The target is arginyl-tRNA synthetase from Mesonia, the enzyme that attaches arginine to its tRNA; the sequence may cover just one domain.

Target sequence: MLFNVSYRNPKITNTINQTVGLPFTLKERFALKGIGSGKLYINSSSIEIHNLLVLDSYLNVCNIEIRPDGIILGFRSLLESYALIIPYYQLKIYKGKAEEYSIYGNKHFVKIKADSPKIHRFMKKTLALKADHSSSSNQGYY

Starting minibinder, 81 residues: NEEKLRFIIKDFIEDLKQFIQQAEDDLKEIKEFAEEIEDDDDDEESEEKIIELIRFFVILNHKRLVEIIIDFIKDIKKANQ

Computed backbone of the complex, before any changes:
């Protein structure tokens, strides 16, 4: 799901929280050693995201925030903020060739430059949380 | 080049705005916890929890702010190449 999140909208906020869970508390974020990727540079993306990024012709950047039940991939275009909301069951992360990660959520994808150990550590943390979530969901699934 | 610098500065300002919003949300979380405790008499364990939350706040927000500044410097250097 791709939302414009430039202005606080309770309906959009509730949909995000229902899809990927509530924000981690301060204590939880400290235990996780942070929940954000920092700035990621986009090599390529799916068409809807690409069309927004080309409107802002200079910086093709995003960030990822971890939630209990998924991730939020944020980017900006023309001073507006956009969020791609990906629950863990839709999330696929692949390490590609040439120091690149591909991040898929349903029909949307973003490929980011992965040229630092910090990015690799963040991706490992995300995949670990996805794996833990799948184990818990399978216990509750019937 | 001047257009590139304008975008980099705008991006930095937006990162700072988001940082400030997160810091305000964290402070609200601490304040709400402190208000709940003040309804009880002196609770040394509760005071230790508040201090711990403040410590987490300082460490995490300091780290995030440093990251924003480093990323801004990297963007400036790239634009000058």
């Amino acid at each position: 799901m791709l939302f414009n999140v430039s202005y606080r909208n309770p309906k959009i906020t509730n949909t995000i929280n229902q899809t990927v869970g509530l924000p981690f508390t301060l204590k939880e974020r400290f235990a996780l050693k942070g929940i954000g990727s920092g700035k990621l540079y986009i090599n390529s993306s799916s068409i809807e995201i690409h069309n927004l990024l080309v409107l802002d012709s200079y910086l093709n950047v995003c960030n990822i925030e971890i939630r209990p039940d998924g991730i939020i991939l944020g980017f900006r275009s023309l001073l507006e903020s956009y969020a791609l909301i990906i629950p863990y069951y839709q999330l696929k992360i692949y390490k590609g060739k040439a120091e690149e990660y591909s991040i898929y959520g349903n029909k949307h994808f973003v490929k980011i430059k992965a040229d630092s150990p910090k990015i690799h550590r963040f991706m490992k943390k995300t995949l670990a949380l996805k794996a833990d979530h799948s184990s818990s969901s399978n216990q509750g699934y019937y | 080049n001047e257009e590139k610098l304008r975008f980099i500065i705008k991006d930095f300002i937006e990162d700072l705005k988001q940082f400030i919003q997160q810091a305000e949300d964290d402070l609200k979380e601490i304040k709400e916890f402190a208000e709940e405790i003040e309804d009880d008499d002196d609770d040394e364990e509760s005071e230790e929890k508040i201090i711990e939350l403040i410590r987490f706040f300082v460490i995490l927000n300091h780290k995030r702010l440093v990251e924003i500044i480093i990323d801004f410097i990297k963007d400036i250097k790239k634009a000058n190449q």

The site on the target combines a helical patch (L26, K27, R29, F30) with loop and strand residues, including basic K39 and R76 and aromatic Y41 and Y58. The binder meets it with two helices. All structures and binding outcomes here come from computation, not experiment. Each step changes the best binder so far, called the reference. Residues belong to the binder unless marked as the target's.

## Step 1

What do Q18Y and D75W do together?

They are predicted to be severely damaging. D75, in helix 2, forms a salt bridge with target K39 and a hydrogen bond with target Y41, while Q18, in helix 1, only grazes the target. Losing the carboxylate is a plausible cause, but the variant cannot be placed reliably, and neither change is isolated.

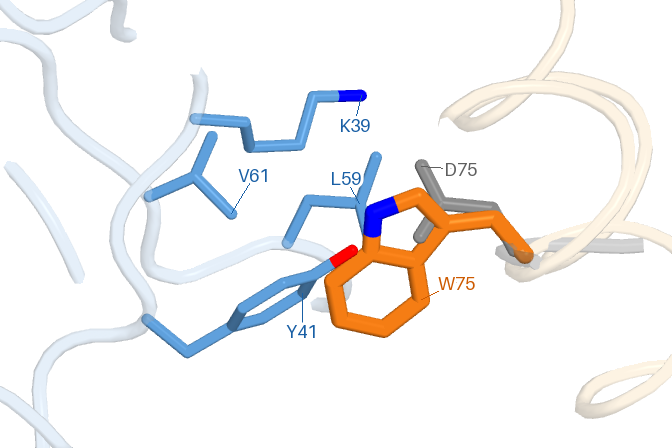
D75W laid onto the reference pose near target K39 and Y41, with the old side chain gray, the new orange and target residues blue. Throughout, dashed lines are the polar contacts of just the one model drawn; the text counts only contacts that most of the models share.

## Step 2

How do I8A, E14D and E29V fare in helix 1?

The trio comes out far behind in the prediction, with no dependable binding geometry. In the reference, I8 rests on target Y58, E14 on target R76, and E29 on target T25 and L26. Shortening all three may remove too much support at once.

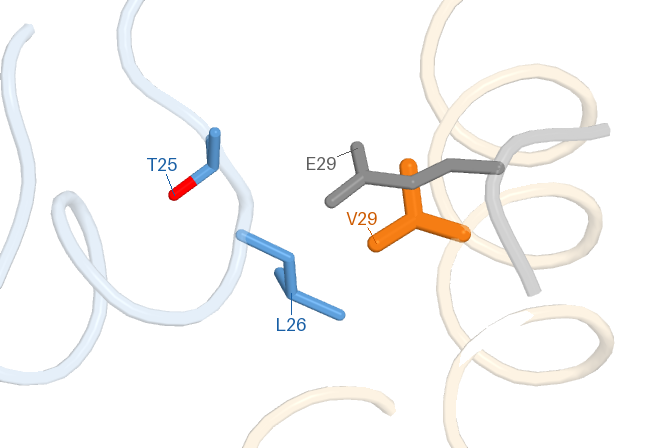
E29V beside target T25 and L26.

## Step 3

What follows from K4R and E67Y?

The pair is predicted to be tolerated, and the reference stays. Position 4 still lies against target Y58. In helix 2, Y67 packs against target K118 where E67 makes a salt bridge, suggesting that this charge pair is dispensable.

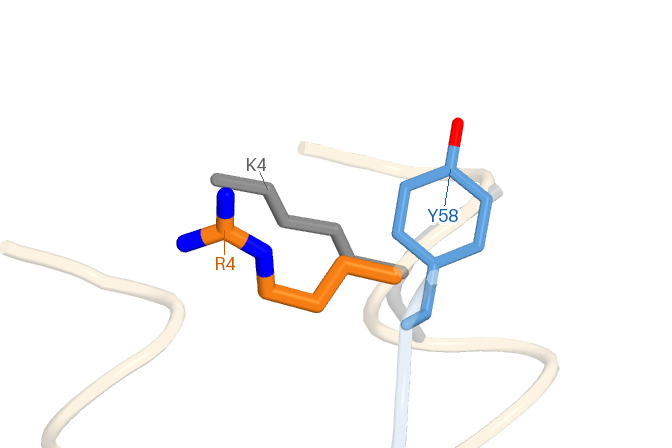
K4R beside target Y58.

## Step 4

What is the effect of I8V?

The modelled interface improves, and this becomes the reference. Both residues pack against target Y58 from helix 1. Valine, one carbon smaller, may fit the ring more comfortably, though the contacts do not explain the gain.

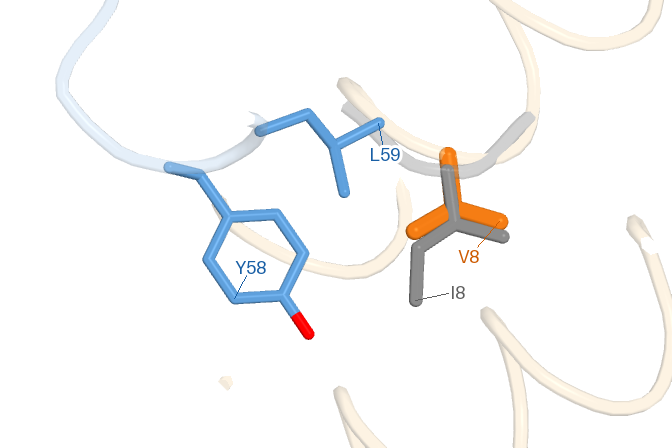
I8V with target Y58 and L59.

## Step 5

How does the design respond to D26E and A79K?

It is a poorer predicted binder. E26 keeps the salt bridge to target R29, but K79, at the end of helix 2, loses alanine's packing and backbone hydrogen bond with target Y58. R64 also nears the like-charged target R29. Either effect could contribute.

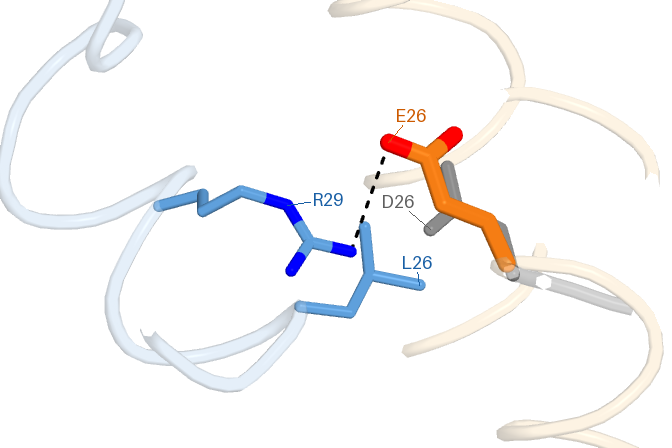
D26E with target L26 and R29.

## Step 6

What happens with K10R, F57L and D75L?

The combination is computed to be highly unfavorable, and no reliable complex emerges. In the reference, K10 leans on target L79 and F57 skims target L26. Leucine cannot reproduce D75's bonds to target K39 and Y41, but any of the three changes could be responsible.

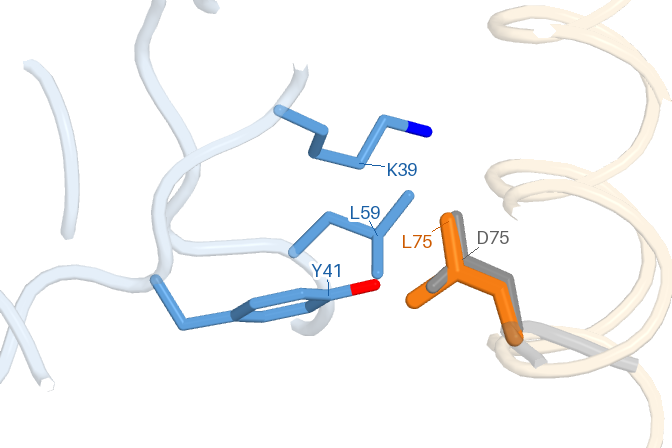
D75L laid onto the reference pose near target K39, Y41 and L59.

## Step 7

Where does A79M leave the design?

It comes out behind in the prediction. Like lysine, methionine loses alanine's packing and backbone hydrogen bond with target Y58. A small side chain probably lets this helix end approach the target loop.

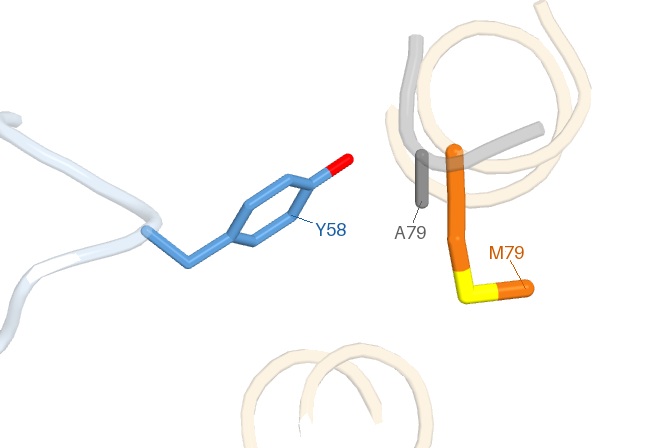
A79M beside target Y58.

## Step 8

How does L53D fare?

The modelled interface holds steady, so the reference stays. L53, in helix 2, only brushes target L26 and K27, and aspartate brushes just the former. Such marginal contact may explain why a charge costs so little.

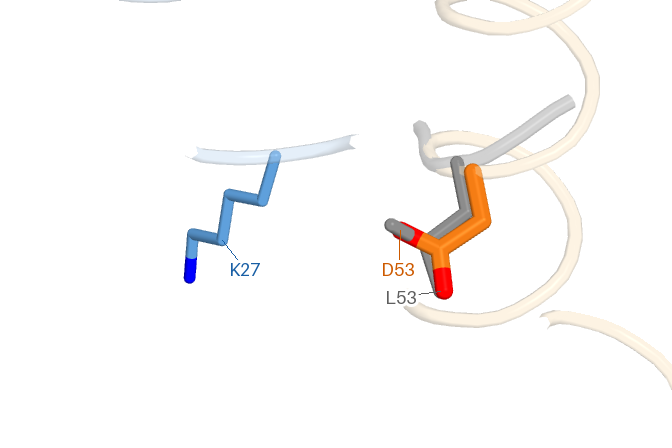
L53D near target K27.

## Step 9

What does F57L do alone?

The modelled interface deteriorates sharply. F57 hardly reaches target L26, yet with leucine F7 loses target D56, F56 loses target K27, and I59 loses target F30. The ring may brace the binder so that other residues line up. This change alone could account for step 6.

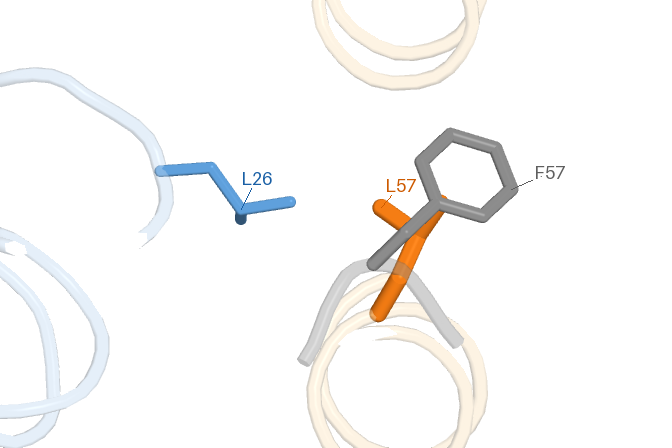
F57L near target L26.

## Step 10

What comes of F7S with F56Y?

The pair is predicted to be advantageous and enters the reference. In helix 1, S7 keeps contact with target Y58 but leaves target D56. In helix 2, Y56 covers target L26, K27 and F30 as phenylalanine does. Removing a greasy ring from beside an acid may help, but neither change can be credited alone.

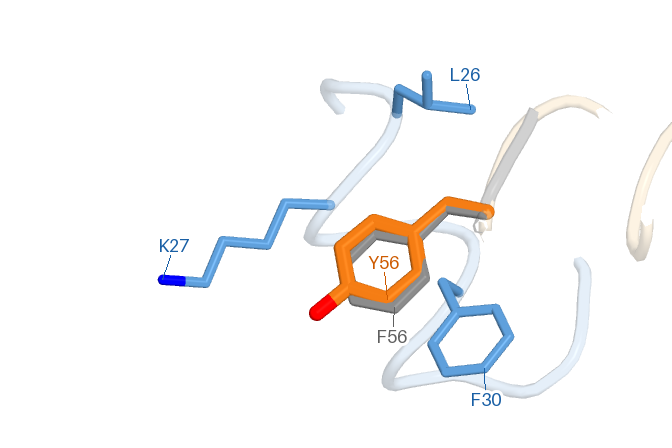
F56Y with target L26, K27 and F30.

## Step 11

How do R55F, I70E and K78Q fare in helix 2?

They come out ahead in the prediction and are carried forward. F55 packs against target F30, which arginine scarcely reaches. Q78 removes a positive charge near target K113, position 70 has no lasting target contact, and S7 gains a hydrogen bond to target S57. Added packing and reduced repulsion are both plausible contributors.

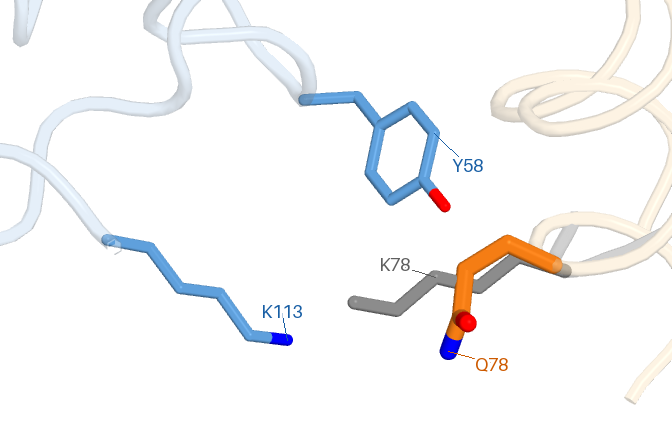
K78Q with target Y58 and K113.

## Step 12

What is the effect of E67G?

It is computed to be neutral and is not kept. By now E67 only grazes target K118, and glycine makes no lasting contact. As in step 3, the acid seems unnecessary.

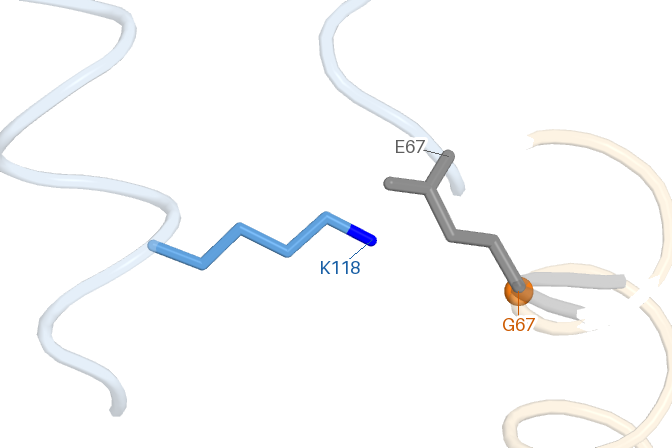
E67G near target K118.

## Step 13

What happens with D71S?

The prediction is about level, leaving the reference in place. Serine, like aspartate, packs against target K39 from helix 2, so this contact apparently needs no charge. S7's hydrogen bond to target S57 disappears without evident cost.

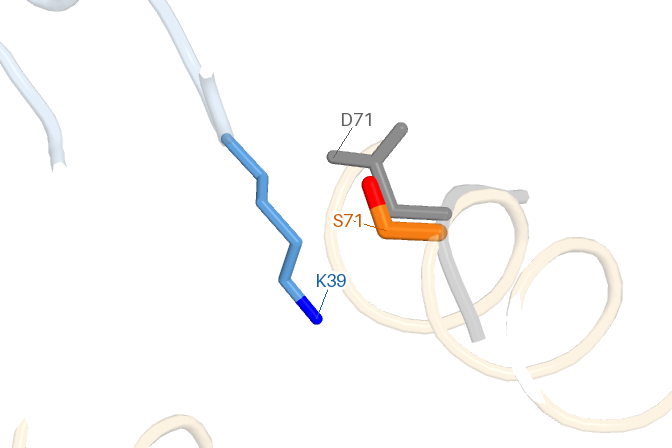
D71S beside target K39.

## Step 14

What if E14D and D15S accompany D71S?

This variant is a poorer predicted binder. S15, in helix 1, loses aspartate's salt bridges to target K39 and R76, and D11 loses its backbone hydrogen bond with target R76. D14 gains a salt bridge to target R76 and S71 a hydrogen bond to target K39, but these do not compensate. With D71S tolerated alone, D15S is the likeliest cause, though E14D may contribute.

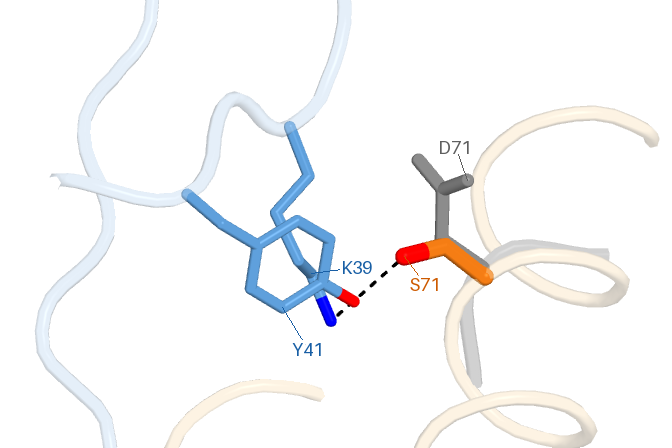
D71S with target K39 and Y41.

## Step 15

How do E14V, Q22W and Y56H compare with the reference?

Together they are computed to be unfavorable. V14 still meets target R76, while W22 finds no stable target partner. H56 loses target K27, and packing also lapses between F55 and target F30 and between D26 and target L26. The smaller, more polar histidine may cover this patch poorly, although its effect is not isolated.

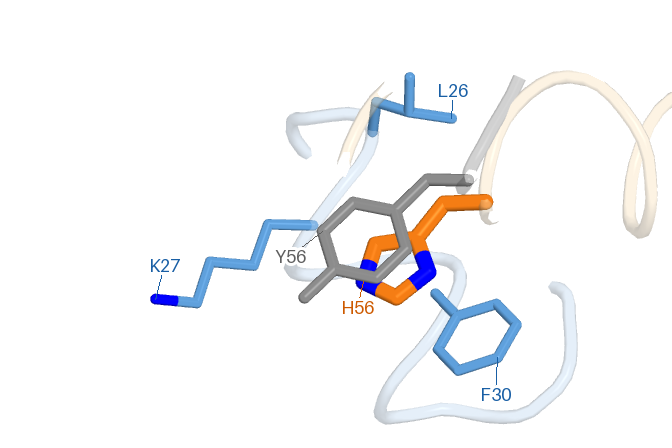
Y56H with target L26, K27 and F30.

## Step 16

What results from Q18D and N80L?

They are predicted to be tolerated but are not adopted. D18 turns a hydrogen bond with target R76 into a salt bridge, while position 80 stays off the interface. With D11 and D15 already pairing with that arginine, another acid may add little.

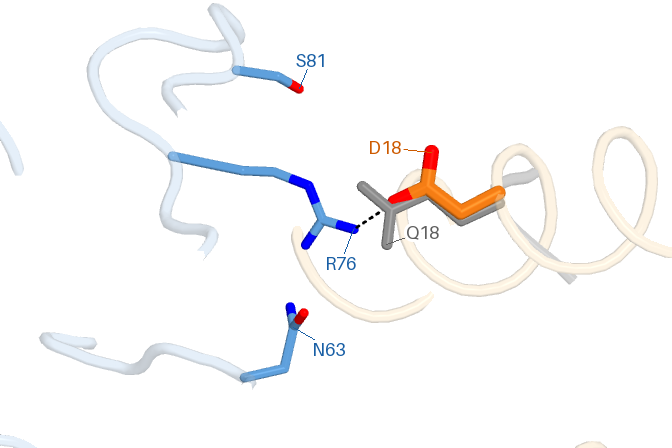
Q18D with target N63, R76 and S81.

## Step 17

What does the charge reversal E29R do?

The modelled interface fares about the same, and the reference stands. Arginine gives up packing against target T25 and L26 and a hydrogen bond to the latter's backbone, and sits near the like-charged target R29. The contacts do not explain this tolerance.

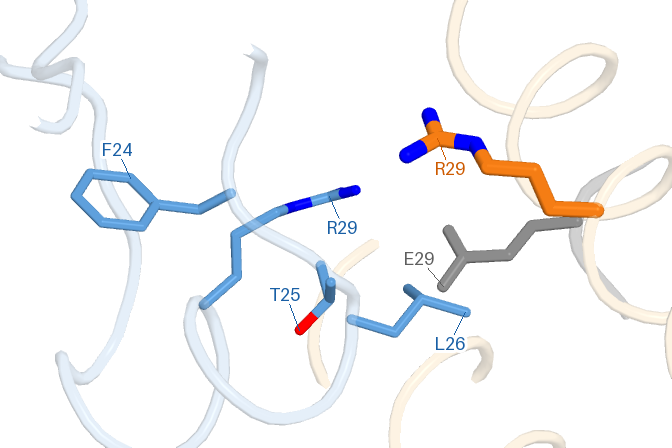
Binder E29R with target T25, L26 and R29.

## Step 18

How do R6A, E14F and E45P fare?

They come out even in the prediction and are not kept. Positions 6 and 45 have no lasting target contact before or after. F14 packs against target R76, as glutamate does, and also target S81, suggesting that position 14 needs no charge.

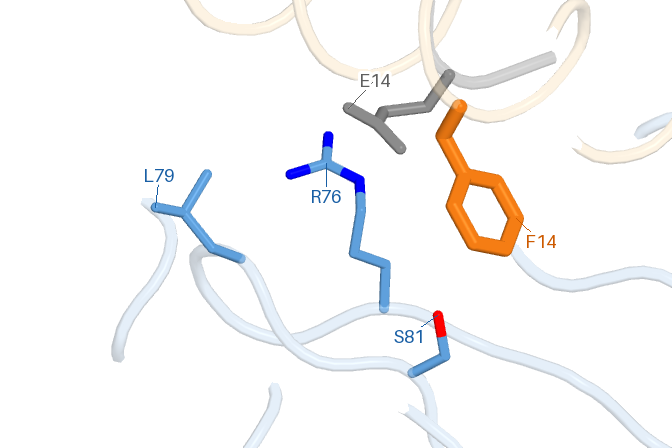
E14F with target R76, L79 and S81.

## What this target wants

The best design is the reference from step 11, carrying F7S, I8V, R55F, F56Y, I70E and K78Q. It is a far better predicted binder than the start, with a confidently modelled interface.

Final sequence: NEEKLRSVIKDFIEDLKQFIQQAEDDLKEIKEFAEEIEDDDDDEESEEKIIELIFYFVILNHKRLVEIIEDFIKDIKQANQ

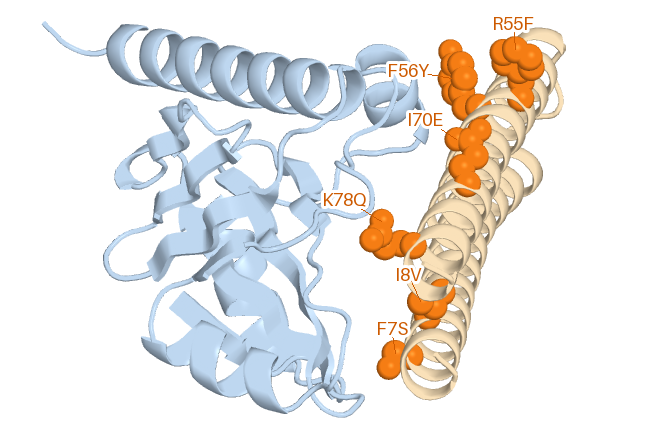
The final complex, with the target pale blue, the binder pale orange and side chains that differ from the start as orange spheres.

Around target K39 and R76, the predictions favor acids at 11, 15 and 75, although none is tested alone. Around target Y58, they favor compact residues: valine at 8, alanine rather than a long side chain at 79, and possibly serine at 7. Against target L26 and F30, they favor aromatic rings at 55 and 56, on evidence from combined changes, alongside hydrophobic I30, I59 and L60.

Positions 14, 53, 67 and 71 appear permissive. The predictions argue against replacing F57 with leucine, despite its slight target contact, and more tentatively against histidine at 56, removing the acid at 15, or placing a positive charge near target K113.